Mutating a nanobody against 12919_t:CDS:1 from Gigasporaceae

The binder covers a largely hydrophobic surface of the Gigasporaceae protein 12919_t:CDS:1, formed by helices and a loop that carries a tryptophan and a phenylalanine. All structures and binding effects here are computed estimates that no experiment has tested.

Target sequence, possibly one domain of the protein: MSYEWQAPKEGEVRSPCPALNAMANHGYLPRDGKGITPKQLFEALQKTFNEDTLLAMFQVAGCFTLYGKWFAGKISLEDLHKHGNLEHDVSLCHVDSALGENWVVKKDLVDQLIANAIDGKIKSESLINTFRARYLDSKKNNPDFTFGRFQVQLASGEYSLFLNIIGANTNKEVDTRIAEMFFHEERLADEWTRPDSSVSLPTILGTNNEISKIMNEEIKKLTS

Starting nanobody: QVQLQESGGGLVQAGGSLRLSCAASGRTLGIFLMGWFRQAPGTEREFVAAIDVFFGGTYYADSVKGRFTISIDKAKNTVYLQMNSLKPEDTAVYYCAAMSPTSGDAEFDYWGQGTQVTVSS

The predicted pose of the binder on its target:
């Protein structure tokens, strides 16, 4: 099987997570998005993103534990549509589950993220500015709005993963072309390179801690 | 490779308690789940309990819920099965098992030698 990008075909399933979708679109995971074992996910994370053993295992365990799939022995990307586990309100590029299909990329939301680029790059500040706008929109327009401490950790963790993996070789700054392809097409751009050094769990948690503090400060401002 | 060593089995009267231990050694960093299975003579091996090493999520067979508790001491790489309110039906060889991404697809791939639990009426 080649690792060239292909859009999902009819009957193939995808998730709210652009990284998982990109792996399926490139064939690092089953292209149909179905029947993914812990071993397949672990190996895909290491092969695609150069995650170290601890980080890859942490993500696999989170996925299988939160969705109760250890005994089924496999998970499908559509299982991740379930609101409140890994999927959450205030996504960068997907609508809240109460407002529509949370696994479908919305081009206007990607455009909003790209508009927050600084000197042609998506950085931590770009993500926080996008979060601020999306939080206010969700709070105003989503009758089932939920964004507490657990969701802060999920969202800030996702930002940390994006910055440290997609931005690994570029100092946590991602060129807008690479970011747009990643979020809009769920595609790894040809000019993007796999992290030169393995990405560690402590690195992800460290950046996650920094971002979650800022995110909590922003929420406090927005709700005071 | 992962090596699993059970201990704590024995003979106990109905209504009693036992605590099984399973010490893991070797390449233990690569373990997702640890758990317990049991097998009585003439039966298939059955799931008893498991614990997720990272988040502490626990899973129990219906036959043992409320009576058995699985726990982990990460510092010692040791999993415990506290068995309370034991019944003659709990009599079996209890096997420790571990699931790893490097040893097989979505199955418990490492097994201990087993420890006998006998519950007398």
């Amino acid at each position: 099987m080649s690792y060239e990008w292909q859009a999902p075909k009819e009957g193939e399933v995808r998730s709210p997570c652009p990284a998982l979708n990109a792996m399926a679109n490139h064939g690092y995971l089953p292209r149909d998005g179905k029947g993914i074992t812990p071993k397949q996910l672990f190996e895909a994370l290491q092969k695609t993103f150069n995650e170290d053993t601890l980080l890859a295992m942490f993500q696999v365990a989170g996925c299988f534990t939160l969705y109760g799939k250890w005994f089924a022995g496999k998970i499908s990307l559509e299982d991740l549509h379930k609101h409140g586990n890994l999927e959450h309100d205030v996504s960068l590029c997907h609508v809240d589950s109460a407002l529509g299909e949370n696994w479908v990329v919305k081009k206007d939301l990607v455009d909003q993220l790209i508009a927050n680029a600084i000197d042609g790059k998506i950085k931590s500040e770009s993500l926080i500015n996008t979060f601020r706008a999306r939080y206010l929109d969700s709070k105003k327009n989503n009758p089932d709005f939920t964004f507490g401490r657990f969701q802060v950790q999920l969202a800030s963790g996702e930002y940390s993963l994006f910055l440290n993996i997609i931005g690994a070789n570029t100092n946590k700054e991602v060129d807008t072309r690479i970011a747009e392809m990643f979020f809009h097409e769920e595609r790894l751009a040809d000019e993007w390179t796999r992290p030169d050094s393995s990405v560690s769990l402590p690195t992800i948690l460290g950046t996650n801690n920094e971002i979650s503090k800022i995110m909590n400060e922003e929420i406090k401002k927005l709700t005071s | 490779q992962v090596q699993l060593q059970e201990s704590g089995g024995g003979l106990v009267q109905a209504g009693g308690s036992l605590r099984l231990s399973c010490a893991a050694s070797g390449r233990t960093l690569g373990i997702f789940l640890m758990g317990w299975f049991r097998q009585a003579p003439g039966t298939e091996r059955e799931f008893v309990a498991a614990i997720d090493v990272f988040f502490g999520g626990t899973y129990y067979a219906d036959s043992v819920k409320g009576r058995f508790t699985i726990s982990i001491d990460k510092a010692k790489n040791t999993v415990y099965l506290q068995m309370n309110s034991l019944k003659p039906e709990d009599t079996a060889v209890y096997y420790c098992a571990a699931m790893s991404p490097t040893s097989g697809d979505a199955e418990f791939d490492y097994w201990g030698q087993g420890t006998q639990v006998t519950v007398s009426s």

Residues are numbered sequentially along each chain, without an antibody numbering scheme. Each mutant is made from, and compared with, the best binder so far, called the incumbent.

1. Pro101, in the binder's CDR3 loop, rests against target Phe42 and Met57. Is proline 101 to valine favourable or unfavourable for binding? Result: Strongly favourable in the prediction, and this mutant becomes the incumbent. Valine touches the same residues, so the contacts alone do not explain the gain. It may fit this hydrophobic spot better, or free the backbone from proline's constraint.

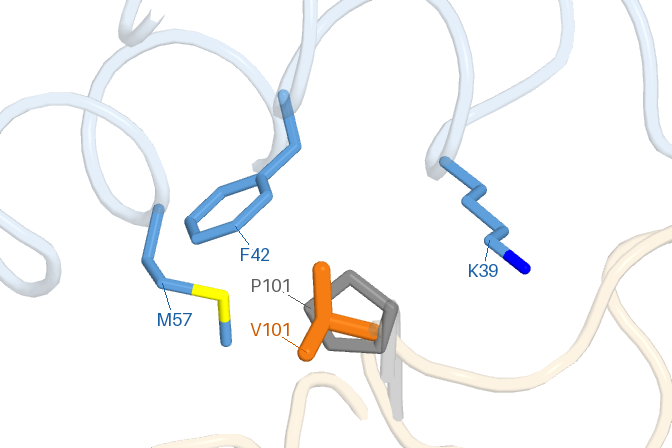
Proline 101 to valine near target Lys39, Phe42 and Met57, with the old side chain gray, the new one orange and target residues blue. Throughout, dashed lines are the polar contacts of just the one model drawn; the text follows the consensus of the predictions, so the two can differ.

2. Met99 in CDR3 lies against target Trp70. In which direction does methionine 99 to tyrosine shift affinity? Result: Neither; predicted affinity is about the same, and the incumbent stays. Tyrosine keeps Trp70 and reaches target Pro38, but binder Ala106 loses target Pro38 and Gly73. The gain and losses may cancel.

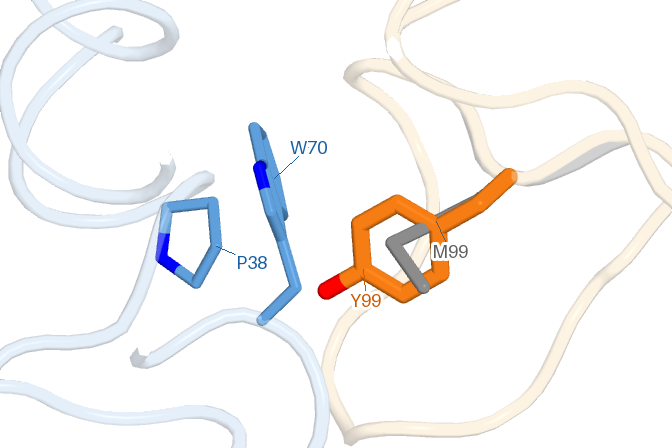
Methionine 99 to tyrosine, with target Pro38 and Trp70.

3. Ala106 in CDR3 contacts target Pro38 and Gly73. What impact does alanine 106 to glycine have on binding strength? Result: Computed strength is essentially unaffected, so alanine stays. Glycine only grazes target Trp70 and Gly73, while binder Phe108 now meets target Phe71, perhaps making up for the missing methyl group.

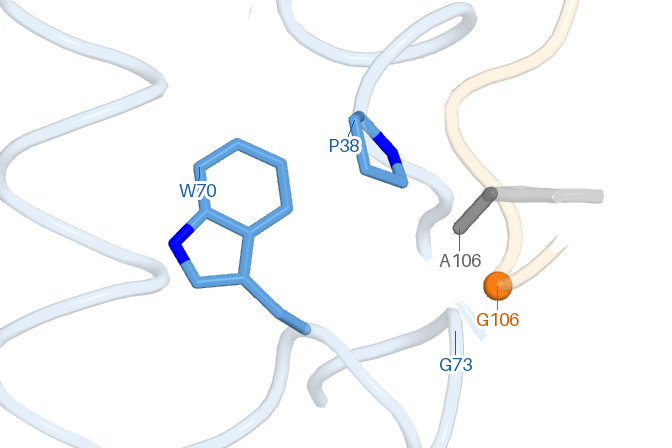
Alanine 106 to glycine, with target Pro38, Trp70 and Gly73.

4. Tyr59 in CDR2 leans on target Trp70 and Phe71. Does tyrosine 59 to phenylalanine help or hinder binding? Result: Neither; it looks neutral in the model, and the incumbent stands. The ring keeps both aromatic partners and adds target Thr65, suggesting that the hydroxyl contributes little.

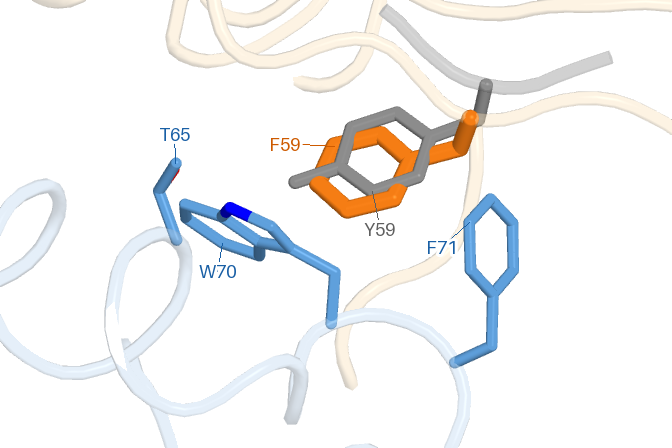
Tyrosine 59 to phenylalanine, with target Thr65, Trp70 and Phe71.

5. Binder Tyr59 still sits against target Trp70 and Phe71. Which way does tyrosine 59 to proline move affinity? Result: Downward; predicted affinity drops steeply, and tyrosine stays. Proline keeps only Trp70, and the binder shifts on the target. Binder Phe32 loses target Val60 and Trp70, and binder Phe54 loses target Met57, although binder Ala106 gains target Phe42. Removing the aromatic ring and restricting the backbone probably both contribute.

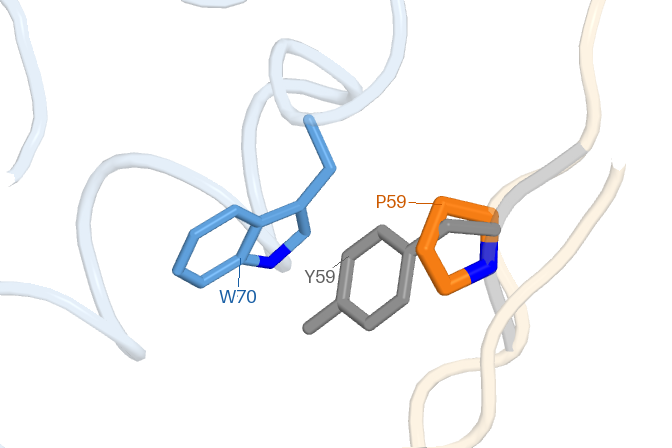
Tyrosine 59 to proline beside target Trp70, with the old binder laid onto the new pose.

6. Thr102 in CDR3 only brushes target Lys39. How does threonine 102 to aspartate affect binding strength? Result: Predicted strength increases, making this mutant the incumbent. Aspartate is also only in marginal contact with Lys39. Its negative charge may attract the lysine from a distance, though no salt bridge appears.

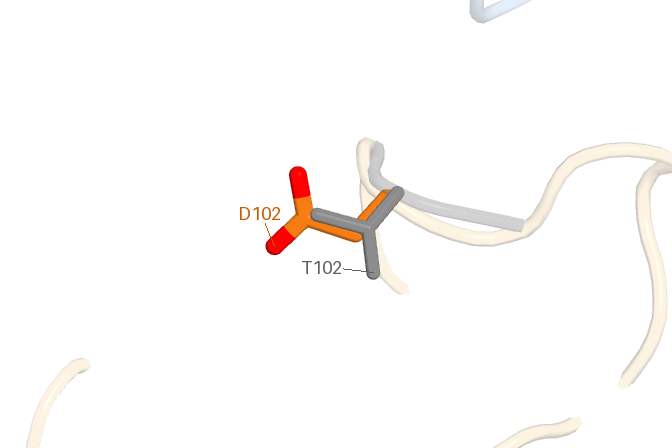
Threonine 102 to aspartate, with no target residue close enough to be drawn.

7. With Asp102 now in the binder, its Met99 still contacts target Trp70. Is methionine 99 to tyrosine favourable or unfavourable in this setting? Result: Neither; it is predicted to be neutral again, and methionine stays. Tyrosine holds Trp70 and gains target Pro38 as binder Ala106 loses it, apparently an even trade.

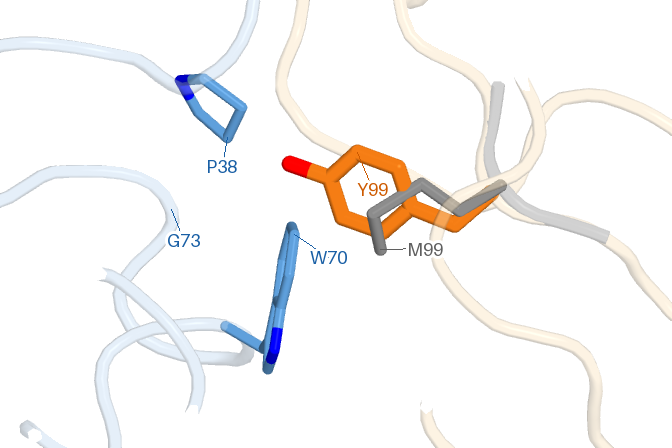
Methionine 99 to tyrosine, with target Pro38, Trp70 and Gly73.

8. Binder Asp102 lies just within reach of target Lys39. In which direction does aspartate 102 to glutamate shift affinity? Result: Neither; affinity is expected to stay about level, and aspartate is kept. The longer side chain still only skims Lys39, consistent with charge mattering more than length here.

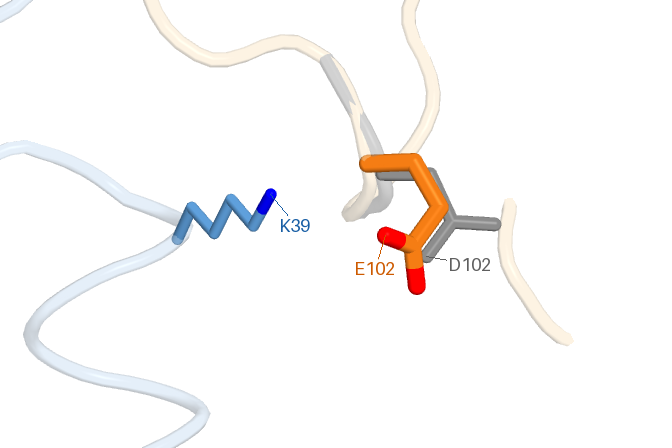
Aspartate 102 to glutamate, with target Lys39.

9. Leu33 in CDR1 presses against target Trp70. What does leucine 33 to threonine do to binding strength? Result: Modelled strength decreases sharply, so leucine stays. Threonine scarcely reaches Trp70, and neighbouring binder Phe32 loses target Ala61. A shorter, more polar side chain probably covers the tryptophan ring poorly.

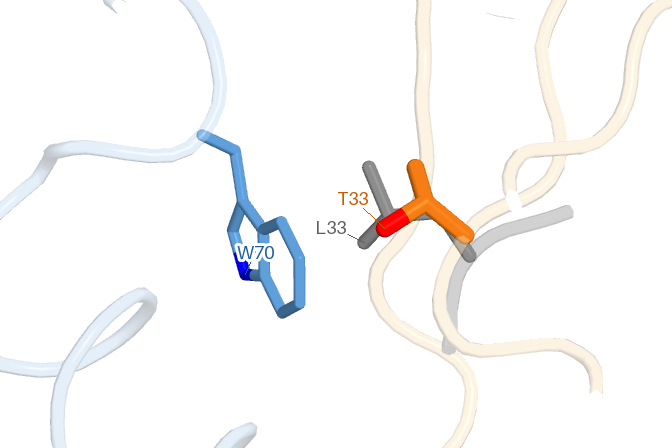
Leucine 33 to threonine, with target Trp70.

10. Asp52 in CDR2 sits against target Thr65 and hydrogen-bonds to it. Is aspartate 52 to leucine favourable or unfavourable? Result: Strongly unfavourable in the prediction, and the incumbent stands. The mutant cannot be placed reliably on the target, so its contacts are unknown. Leucine's side chain cannot form the hydrogen bond, which is a plausible cause.

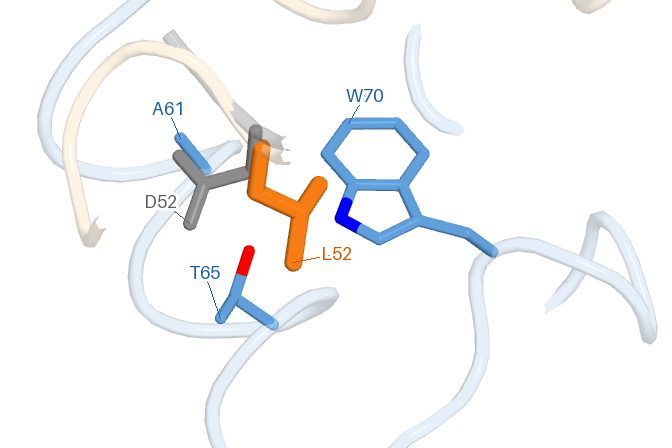
Aspartate 52 to leucine near target Ala61, Thr65 and Trp70, with the mutant laid onto the earlier design's pose.

11. Binder Met99 remains against target Trp70. Which way does methionine 99 to isoleucine move affinity? Result: Downward; computed affinity falls a long way, and methionine stays. Isoleucine still touches Trp70 and binder Phe108 gains target Phe71, so the contacts do not explain the fall. Since the larger tyrosine is tolerated, isoleucine's branching next to the backbone may be the difficulty.

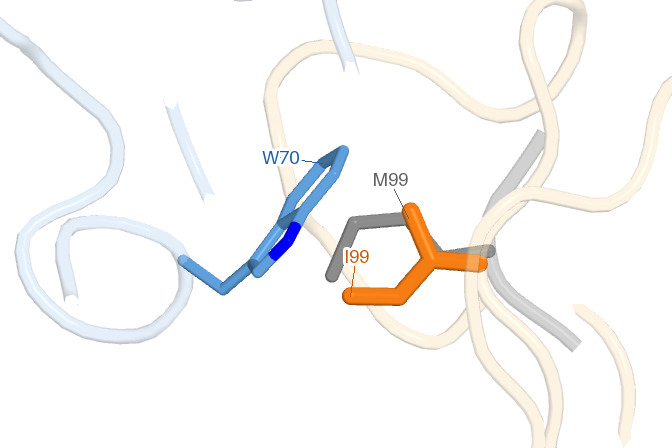
Methionine 99 to isoleucine, with target Trp70.

12. Binder Val101 contacts target Phe42 and Met57. What impact does valine 101 to tyrosine have on binding strength? Result: Predicted strength decreases, and valine is kept. Tyrosine retains both partners and adds target Thr53, so extra contact is not necessarily a gain. With valine ahead of both proline and tyrosine, the site seems to prefer a compact hydrophobic side chain without a ring.

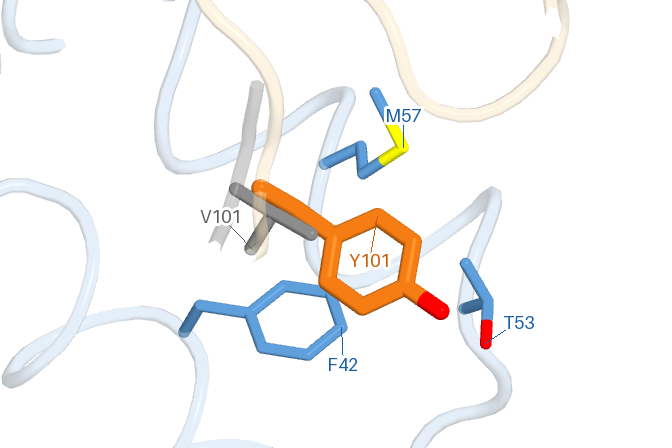
Valine 101 to tyrosine, with target Phe42, Thr53 and Met57.

13. Phe32 in CDR1 spans target Met57, Val60, Ala61 and Trp70. Does phenylalanine 32 to valine help or hinder binding? Result: It is predicted to hinder binding greatly, so phenylalanine stays. Valine keeps only Met57 and Trp70, although binder Val101 picks up target Val60. The smaller side chain probably underfills the space between the target's helix and loop.

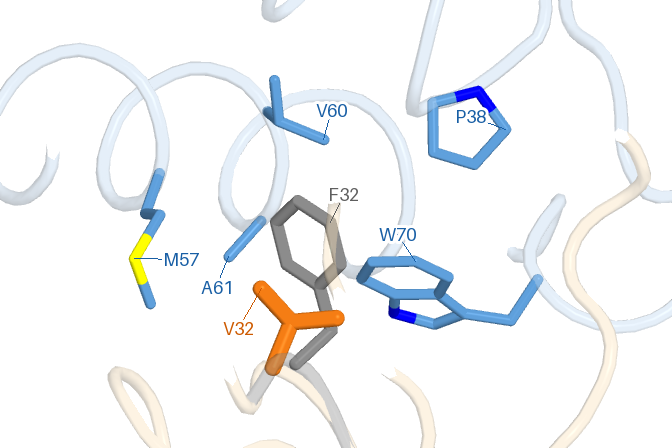
Phenylalanine 32 to valine, with target Met57, Val60, Ala61 and Trp70.

14. Gly104 in CDR3 makes only glancing contact with target Thr37 and Lys39. In which direction does glycine 104 to glutamate shift affinity? Result: Upward; predicted affinity rises, and this mutant becomes the incumbent. Glutamate lies against Lys39 and forms a salt bridge with it. This pairing of opposite charges, impossible for glycine, likely explains the gain.

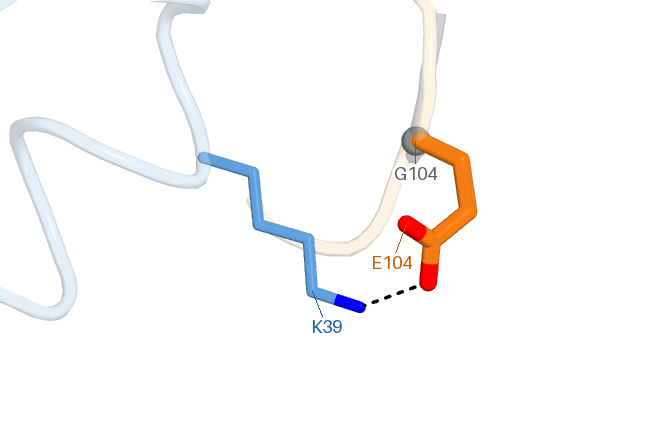
Glycine 104 to glutamate, with target Lys39.

The best design overall combines proline 101 to valine, threonine 102 to aspartate and glycine 104 to glutamate. It is predicted to bind far better than the starting nanobody, and its interface is modelled with confidence.

Final nanobody: QVQLQESGGGLVQAGGSLRLSCAASGRTLGIFLMGWFRQAPGTEREFVAAIDVFFGGTYYADSVKGRFTISIDKAKNTVYLQMNSLKPEDTAVYYCAAMSVDSEDAEFDYWGQGTQVTVSS

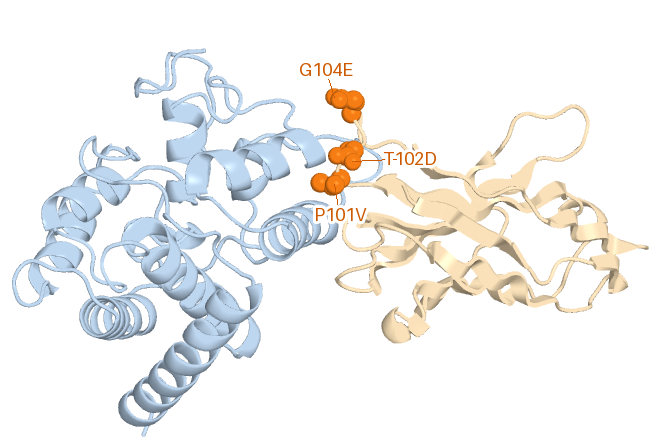
The whole final complex, with the target pale blue, the binder pale orange and side chains that differ from the start as orange spheres.

For this target, the predictions favour a hydrophobic core around its Met57, Trp70 and Phe71. The binder supplies this with a large aromatic side chain at 32, leucine at 33, tyrosine or phenylalanine at 59, methionine or tyrosine at 99, and a compact valine at 101. Binder Phe54 and Phe55 cover the helix around target Phe58 and Ala61, binder Leu29 meets target Thr53, and framework Phe47 meets target Phe71, but their importance is untested.

Among the binder's polar residues, the predictions favour Asp52 for its hydrogen bond to target Thr65, and negative charge near target Lys39, from either acidic residue at 102 and glutamate at 104. Binder position 106 accepts alanine or glycine. The changes they disfavour in the binder are smaller side chains at 32 or 33, leucine at 52, proline at 59, isoleucine at 99, and proline or bulky tyrosine at 101.